Scientist: The target is small ribosomal subunit protein bS6 from Candidatus Pelagibacteraceae, and the binder is a nanobody.

Target sequence: MNYYEHTYITVPELNEESSNSIKEKIEEILKKNDSKIVKEENWGVRSLAYSIKKNYRGKYSNLYIEGNSKVIKELEKFERYDERIIKFLSMKIKKIPEEESGLTVTS

Starting nanobody: QGQLVESGGGLVQPGGSLRLSCADAGDPDSPYIMAWYRQAPGKERELVARINIGGSTNYADFVKGRFTISRDNAKSTLYLQMNSLKPEDTAMYYCARTPFADLDNIYWGQGTRVTVSA

In silico complex, binder last:
Amino acid sequence: MNYYEHTYITVPELNEESSNSIKEKIEEILKKNDSKIVKEENWGVRSLAYSIKKNYRGKYSNLYIEGNSKVIKELEKFERYDERIIKFLSMKIKKIPEEESGLTVTS
Amino acid sequence: QGQLVESGGGLVQPGGSLRLSCADAGDPDSPYIMAWYRQAPGKERELVARINIGGSTNYADFVKGRFTISRDNAKSTLYLQMNSLKPEDTAMYYCARTPFADLDNIYWGQGTRVTVSA
Repeated sequence: MNYYEHTYITVPELNEESSNSIKEKIEEILKKNDSKIVKEENWGVRSLAYSIKKNYRGKYSNLYIEGNSKVIKELEKFERYDERIIKFLSMKIKKIPEEESGLTVTS
Repeated sequence: QGQLVESGGGLVQPGGSLRLSCADAGDPDSPYIMAWYRQAPGKERELVARINIGGSTNYADFVKGRFTISRDNAKSTLYLQMNSLKPEDTAMYYCARTPFADLDNIYWGQGTRVTVSA
């Protein structure tokens, strides 16, 4: 088992139902592969460095995952083909940060 | 994008410490991956440490716990605390900023020189 930091960006105007469906799909993929989210942060809607699919802003979500490279590949396959997800990135890490990123929003 | 400006380099004896700073490390509203790289004369530029957009860190094997990367988002500043310095740490040290969605587009600072000699 390894740890990963997984960040994905959705279109900025995503209603709660759509946001929940994305999260549920991610959790389904993780469960099927004996993997789990161990920490998550909602970073809210933020500016993009450049326009992506005609969006100048995006809604950021940051996940820390305990899993393996197989589950990361499956997660990225889902995210690549979901039209609501405009970008994503996974980074293998040795340790889950104990401190908050300072990017989390509350609303 | 703002200019990356490194500071804090200098001459230090083996076993000493230096703290490198990188100002204007990014737009606080648009998160970036930040890193320190180094280049010794006649060698290729190599990763020293990376801090991912959520705050997790990665270190090159040669660091062996001697260096710590950190970021102060409020001050838009990236740091590298270097302890137990060795002569082989002598190099130009560069701050780097990478857009989240374009890992091949690295934006480099001008560098700060670190010299470790008796």

What is the site like?

Colleague: It spans several strands and nearby loops, mixing hydrophobic side chains with polar and charged ones. Numbering runs sequentially along each chain, not by an antibody scheme. Every structure and every rise, fall or lack of change is computed, not measured.

Scientist: The first trial is Ser56→Phe in the binder's CDR2 loop. The serine hydrogen-bonds to target Glu5 and rests against Ile93 and Pro97. What happens?

Colleague: Computed binding goes down sharply, and no reliable binding arrangement emerges. Phenylalanine cannot supply serine's side-chain hydrogen bond, and its ring may crowd the site.

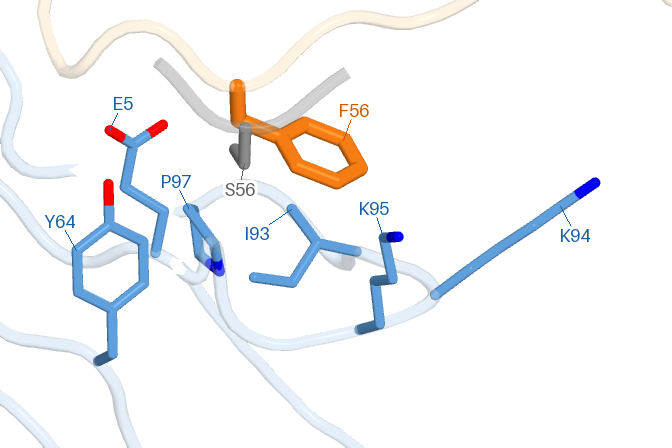
Binder swap Ser56→Phe near target Glu5, Ile93 and Pro97, with the old side chain gray, the new one orange and target residues blue. Only one of the repeated predictions is pictured each time, with dashes for its possible hydrogen bonds; the discussion ignores those that don't recur across predictions.

Scientist: What about Asp29→Glu in CDR1? The aspartate lies against target Arg46 and hydrogen-bonds to Ser47's backbone and side chain.

Colleague: Computed binding is essentially unchanged, so Asp29 stays. Glutamate keeps only the bond to Ser47's backbone, while binder Pro31 gains contact with target Trp43, perhaps compensating.

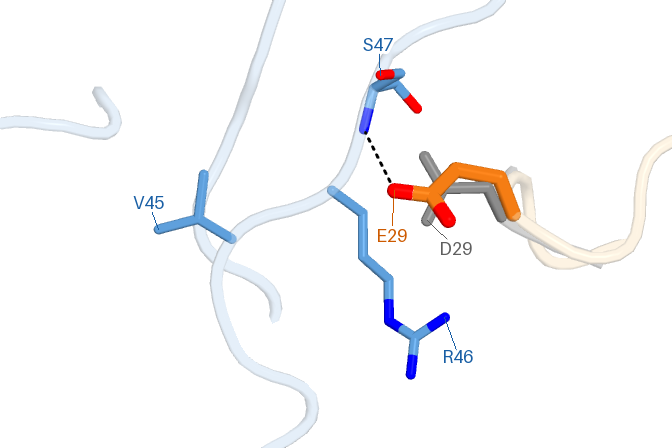
Binder swap Asp29→Glu beside target Arg46 and Ser47.

Scientist: And Ser56→Ile, again replacing the serine that bonds to target Glu5?

Colleague: That is predicted to impair binding severely, and the nanobody cannot be placed with confidence. Isoleucine is smaller than phenylalanine but also lacks a hydroxyl, suggesting this position needs a small polar group.

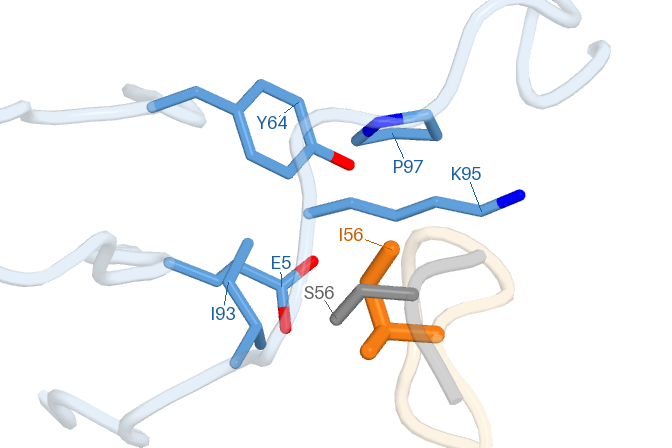
Binder swap Ser56→Ile near target Glu5, Ile93 and Pro97.

Scientist: Suppose we combine Asp29→Lys, Asn52→Ser and Phe100→Trp. Asp29 meets target Arg46 and Ser47, Asn52 in CDR2 touches Met91, and Phe100 in CDR3 covers Thr7, Ile9, Lys87, Phe88 and Leu89.

Colleague: The combination is expected to reduce affinity, and its structure is too uncertain to read contacts from. Lysine might repel target Arg46, but no swap can be singled out.

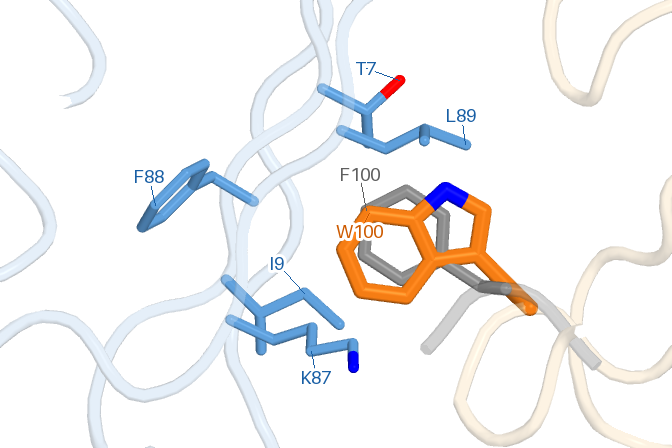
Binder swap Phe100→Trp with target Thr7, Ile9, Lys87 and Leu89.

Scientist: How does Ser30→Ile fare? This CDR1 serine hydrogen-bonds to the backbone of target Ser47.

Colleague: Computed binding goes up, making this the best design so far. Isoleucine trades that bond for packing against target Ser47 and Ala49. Binder Pro31 also gains contact with target Trp43, and binder Pro99 with Ala49. Covering this surface with a nonpolar side chain is probably worth more than the hydrogen bond.

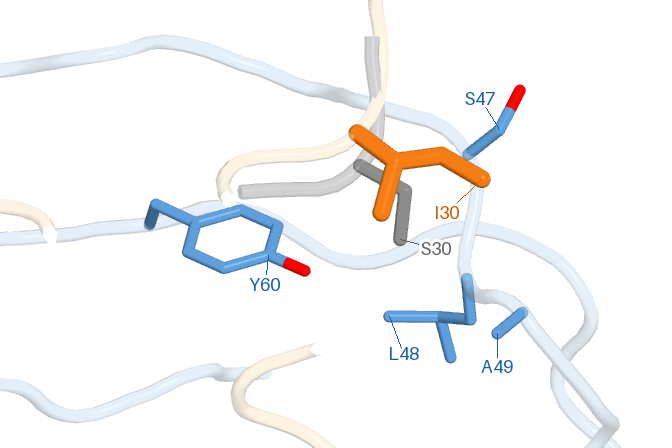
Binder swap Ser30→Ile beside target Ser47, Leu48 and Ala49.

Scientist: From that design, take Asp29→Glu, Ile30→Tyr and Ala101→Val. Asp29 bonds to target Arg46 and Ser47, and Ile30 touches Ser47 and Ala49. Ala101, in CDR3, touches Ile52 and bonds through its backbone to Tyr50.

Colleague: Together they are predicted to impair binding. Tyr30 adds target Leu48 and Val101 keeps alanine's contacts, but Glu29 loses Arg46, and both newly gained proline contacts disappear. The larger side chains may shift how the loops sit.

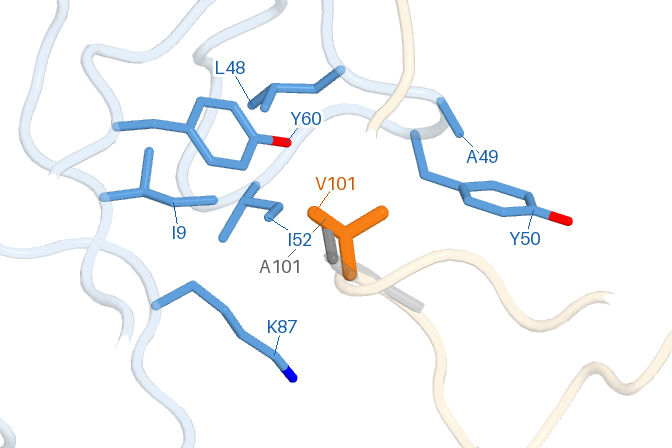
Binder swap Ala101→Val near target Tyr50 and Ile52.

Scientist: What does Asn52→Lys do alone? The asparagine leans on target Met91.

Colleague: Computed binding goes down steeply. Lysine keeps Met91, reaches target Glu5 and hydrogen-bonds to Thr7, yet binder Asp29 loses its backbone bond to Arg46, and binder Ile53 and Ser56 lose Thr7 and Pro97, respectively. Accommodating the long, charged chain seems to disturb the surrounding fit.

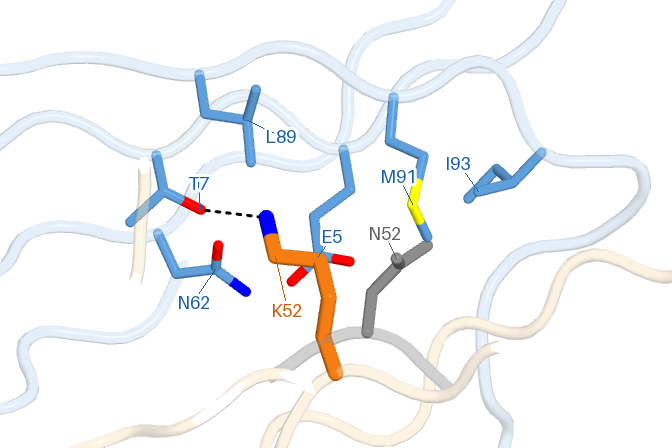
Binder swap Asn52→Lys with target Glu5, Thr7 and Met91.

Scientist: Consider Gly54→Asn, Ser56→Tyr and Pro99→Val. In CDR2, Gly54's backbone bonds to target Glu5 and Tyr64, and Ser56 also bonds to Glu5. Pro99, in CDR3, touches Ala49.

Colleague: This set is expected to reduce affinity greatly. Asn54 bonds to the same partners through its side chain and touches target Trp43. Tyr56 lies along Ile93, Lys95 and Pro97 but loses Glu5, while Val99 adds Tyr50. Disrupted bonding around Glu5 is a plausible cause, though the swaps are not separated here.

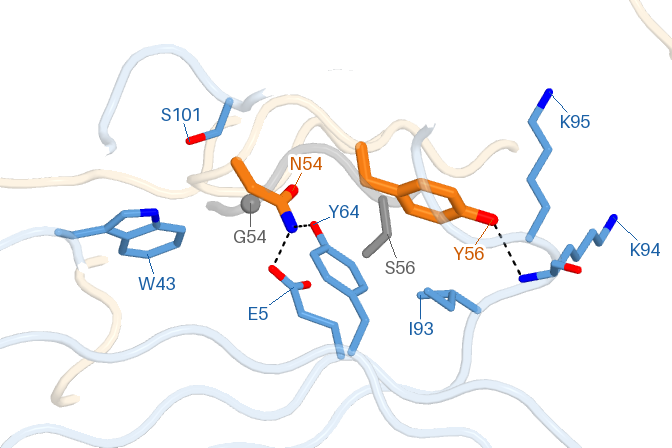
Binder swaps Gly54→Asn and Ser56→Tyr near target Glu5, Trp43, Tyr64 and Ile93.

Scientist: What about Pro28→Ser in CDR1 with Ala101→Gly and Asn105→Glu in CDR3? Pro28 grazes target Arg46, Ala101 meets Tyr50 and Ile52, and Asn105 has no lasting contact.

Colleague: They are predicted to improve binding, and all three join Ile30 in the best design so far. Glu105 lies against target Tyr50 and hydrogen-bonds to it, Ser28 still only grazes Arg46, and Gly101 makes no consistent contact. Binder Phe100 gains target Tyr50 and Ile52 while leaving Thr7 and Phe88. Removing alanine's methyl may make room for that ring, but the credit belongs to the set.

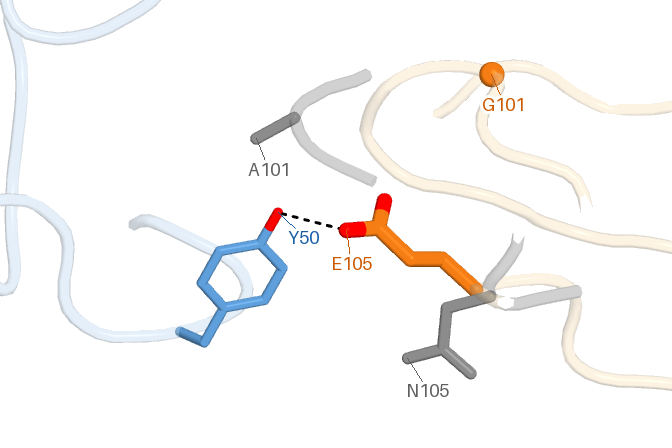
Binder swaps Ala101→Gly and Asn105→Glu beside target Tyr50, with the old binder laid onto the new pose.

Scientist: On that background, what comes of Tyr32→Arg in CDR1? The tyrosine just brushes target Ala49.

Colleague: Computed binding holds about level, and the swap is not kept. Arginine finds no stable partner, which suggests a peripheral position. Binder Pro31 gains target Leu103, while binder Glu105 loses its hydrogen bond to Tyr50, so that bond may be dispensable.

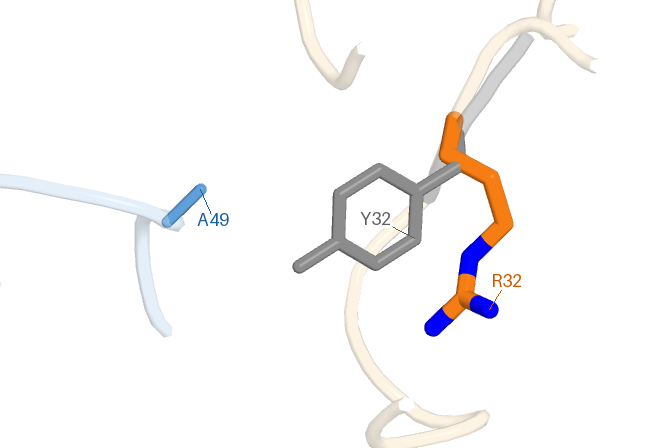
Binder swap Tyr32→Arg near target Ala49.

Scientist: And Gly54→Asn by itself, where glycine's backbone bonds to target Glu5 and Tyr64?

Colleague: It is predicted to impair binding badly, leaving no trustworthy model of the complex. Glycine has no side chain and adopts backbone angles that most residues resist; either property might allow that close approach.

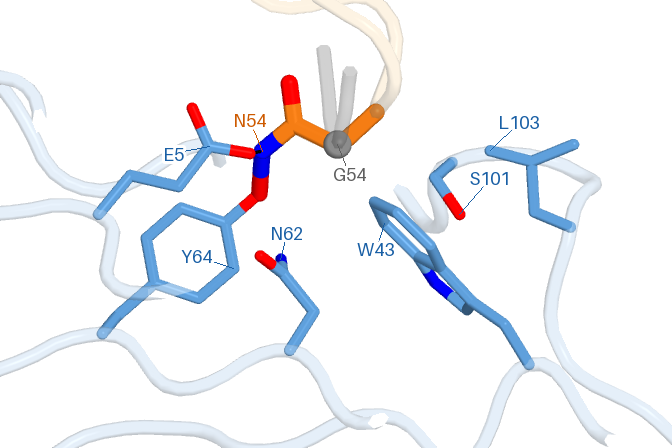
Binder swap Gly54→Asn with target Glu5, Trp43 and Tyr64.

Scientist: Binder Phe100 now sits against target Ile9, Tyr50, Ile52 and Lys87. What happens with Phe100→Leu?

Colleague: Computed binding goes down. Leucine keeps Ile9 and Lys87 but exchanges Tyr50 and Ile52 for Thr7 and Leu89, and binder Glu105 loses its bond to Tyr50. The broader phenyl ring probably spans the target's strands and loop better.

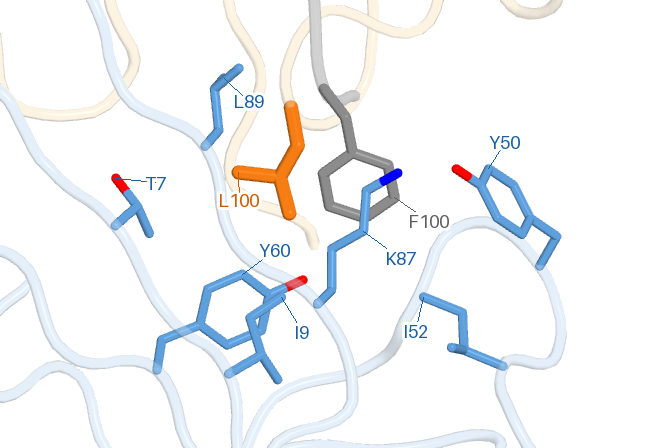
Binder swap Phe100→Leu among target Ile9, Tyr50, Ile52, Lys87 and Leu89.

Scientist: Take Ile30→Glu, Asn52→Leu and Ser56→Tyr together. Ile30 currently covers target Ser47, Leu48 and Ala49, Asn52 touches Met91, and Ser56 bonds to Glu5.

Colleague: That trial is expected to reduce affinity substantially. Glu30 hydrogen-bonds to target Tyr60 and Ala49's backbone, Leu52 touches Glu5 and Met91, and Tyr56 bonds to Lys94's backbone. However, position 56 loses Glu5, and binder Asn58 loses its bond to target Lys92's backbone. The new bonds apparently cannot make up for what is lost.

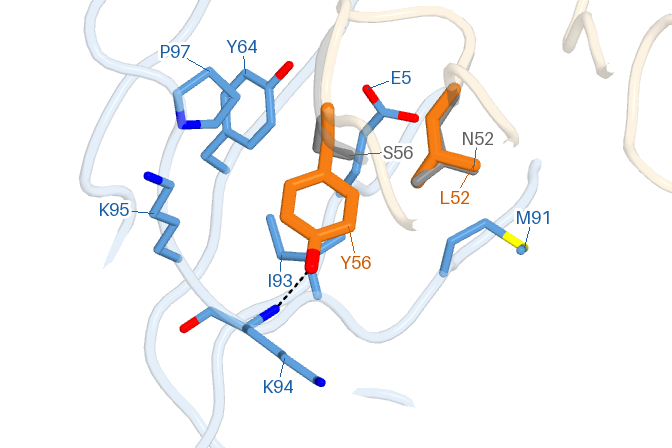
Binder swaps Ser56→Tyr and Asn52→Leu near target Glu5, Met91 and Lys94.

Scientist: How about Asp27→Glu, Ser56→Ile and Pro99→Val? Asp27 in CDR1 skims target Ser47, Ser56 meets Glu5, Ile93 and Pro97, and Pro99 touches Ala49.

Colleague: Computed binding goes down a long way, with no dependable placement of the nanobody. Ser56→Ile did similar damage alone in the starting design, making it the likeliest cause.

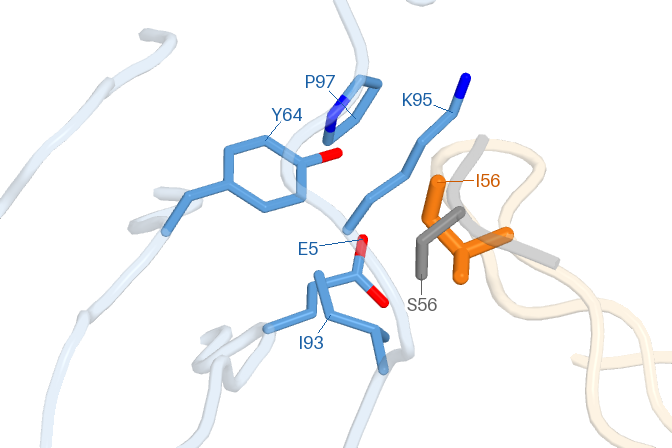
Binder swap Ser56→Ile with target Glu5, Tyr64, Ile93 and Pro97.

Scientist: And Pro31→Gln, Arg50→Leu and Phe100→Ile? Pro31 in CDR1 nestles against target Trp43, Arg46 and Tyr60, Arg50 in CDR2 touches Met91, and Phe100 meets Ile9, Tyr50, Ile52 and Lys87.

Colleague: These swaps are predicted to impair binding severely. Gln31 keeps Arg46 and gains target Leu103 but leaves both aromatic rings. Leu50 retains Met91, while Ile100 touches only Thr7, Ile9 and Leu89. Lost packing against the target's aromatic residues may contribute at both positions 31 and 100.

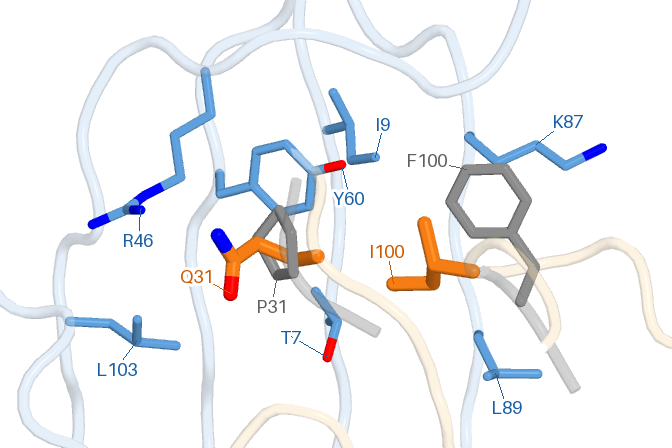
Binder swaps Phe100→Ile and Pro31→Gln with target Ile9, Arg46, Tyr60 and Leu89.

Scientist: What follows from Ile30→Gly, given that isoleucine covers target Ser47, Leu48 and Ala49?

Colleague: The swap is expected to reduce affinity. Glycine makes only glancing contact with Ser47, and binder Glu105 loses its bond to target Tyr50. The missing nonpolar packing is the likely cost.

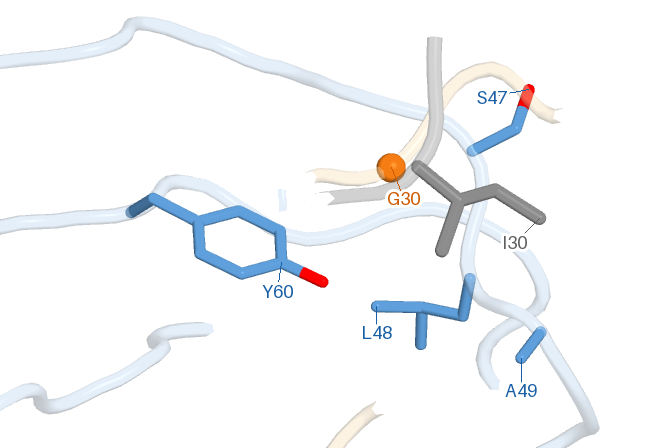
Binder swap Ile30→Gly beside target Ser47, Leu48 and Ala49.

Scientist: And Ile30→Asp, against that same stretch?

Colleague: Computed binding goes down sharply. Aspartate hardly reaches Ser47 and Ala49, and binder Asp29 loses its bond to Ser47's side chain. Binder Phe100 leaves target Tyr50 and Ile52 for Thr7, Tyr60 and Leu89. Beyond the lost packing, a charge next to Asp29 may unsettle the loop or be costly to shield from water.

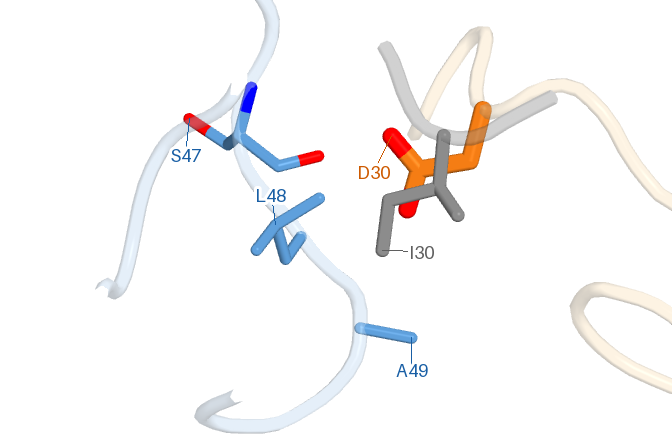
Binder swap Ile30→Asp beside target Ser47, Leu48 and Ala49.

Scientist: Which design ranks highest overall?

Colleague: The one carrying Pro28→Ser, Ser30→Ile, Ala101→Gly and Asn105→Glu. Together these are expected to enhance affinity greatly over the start, and the interface is predicted with confidence.

Its sequence: QGQLVESGGGLVQPGGSLRLSCADAGDSDIPYIMAWYRQAPGKERELVARINIGGSTNYADFVKGRFTISRDNAKSTLYLQMNSLKPEDTAMYYCARTPFGDLDEIYWGQGTRVTVSA

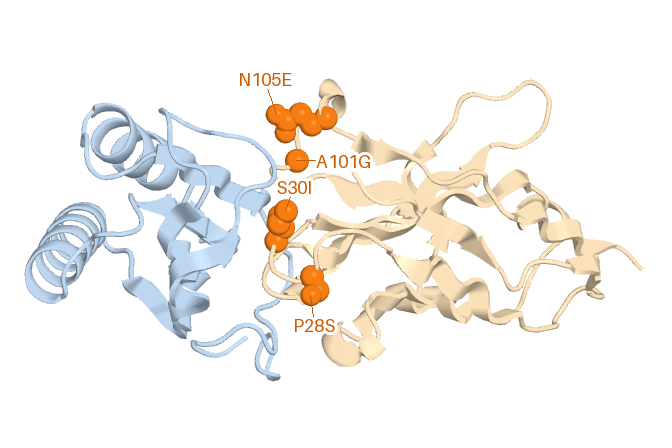
The whole final complex, with the target pale blue, the binder pale orange and side chains that differ from the start as orange spheres.

Scientist: So what does this target want from a binder?

Colleague: In CDR1, the predictions favor nonpolar isoleucine at 30 over target Ser47 through Ala49. It is flanked by Asp29, which forms a salt bridge with target Arg46, and Pro31, which meets Trp43 and Tyr60. Glutamate also appears tolerable at 29.

In CDR2, they favor compact residues: Gly54 and Ser56 bonding to target Glu5, and Asn52 against Met91. In CDR3, they favor aromatic Phe100 reaching from target Ile9 to Tyr50 and Ile52. Binder Gly101 and Glu105 are supported only as a group with Ser28.

They argue against glycine or aspartate at 30, lysine at 52, asparagine at 54, bulky side chains at 56 and leucine at 100. Added contacts tend not to help predicted binding when they displace the existing fit.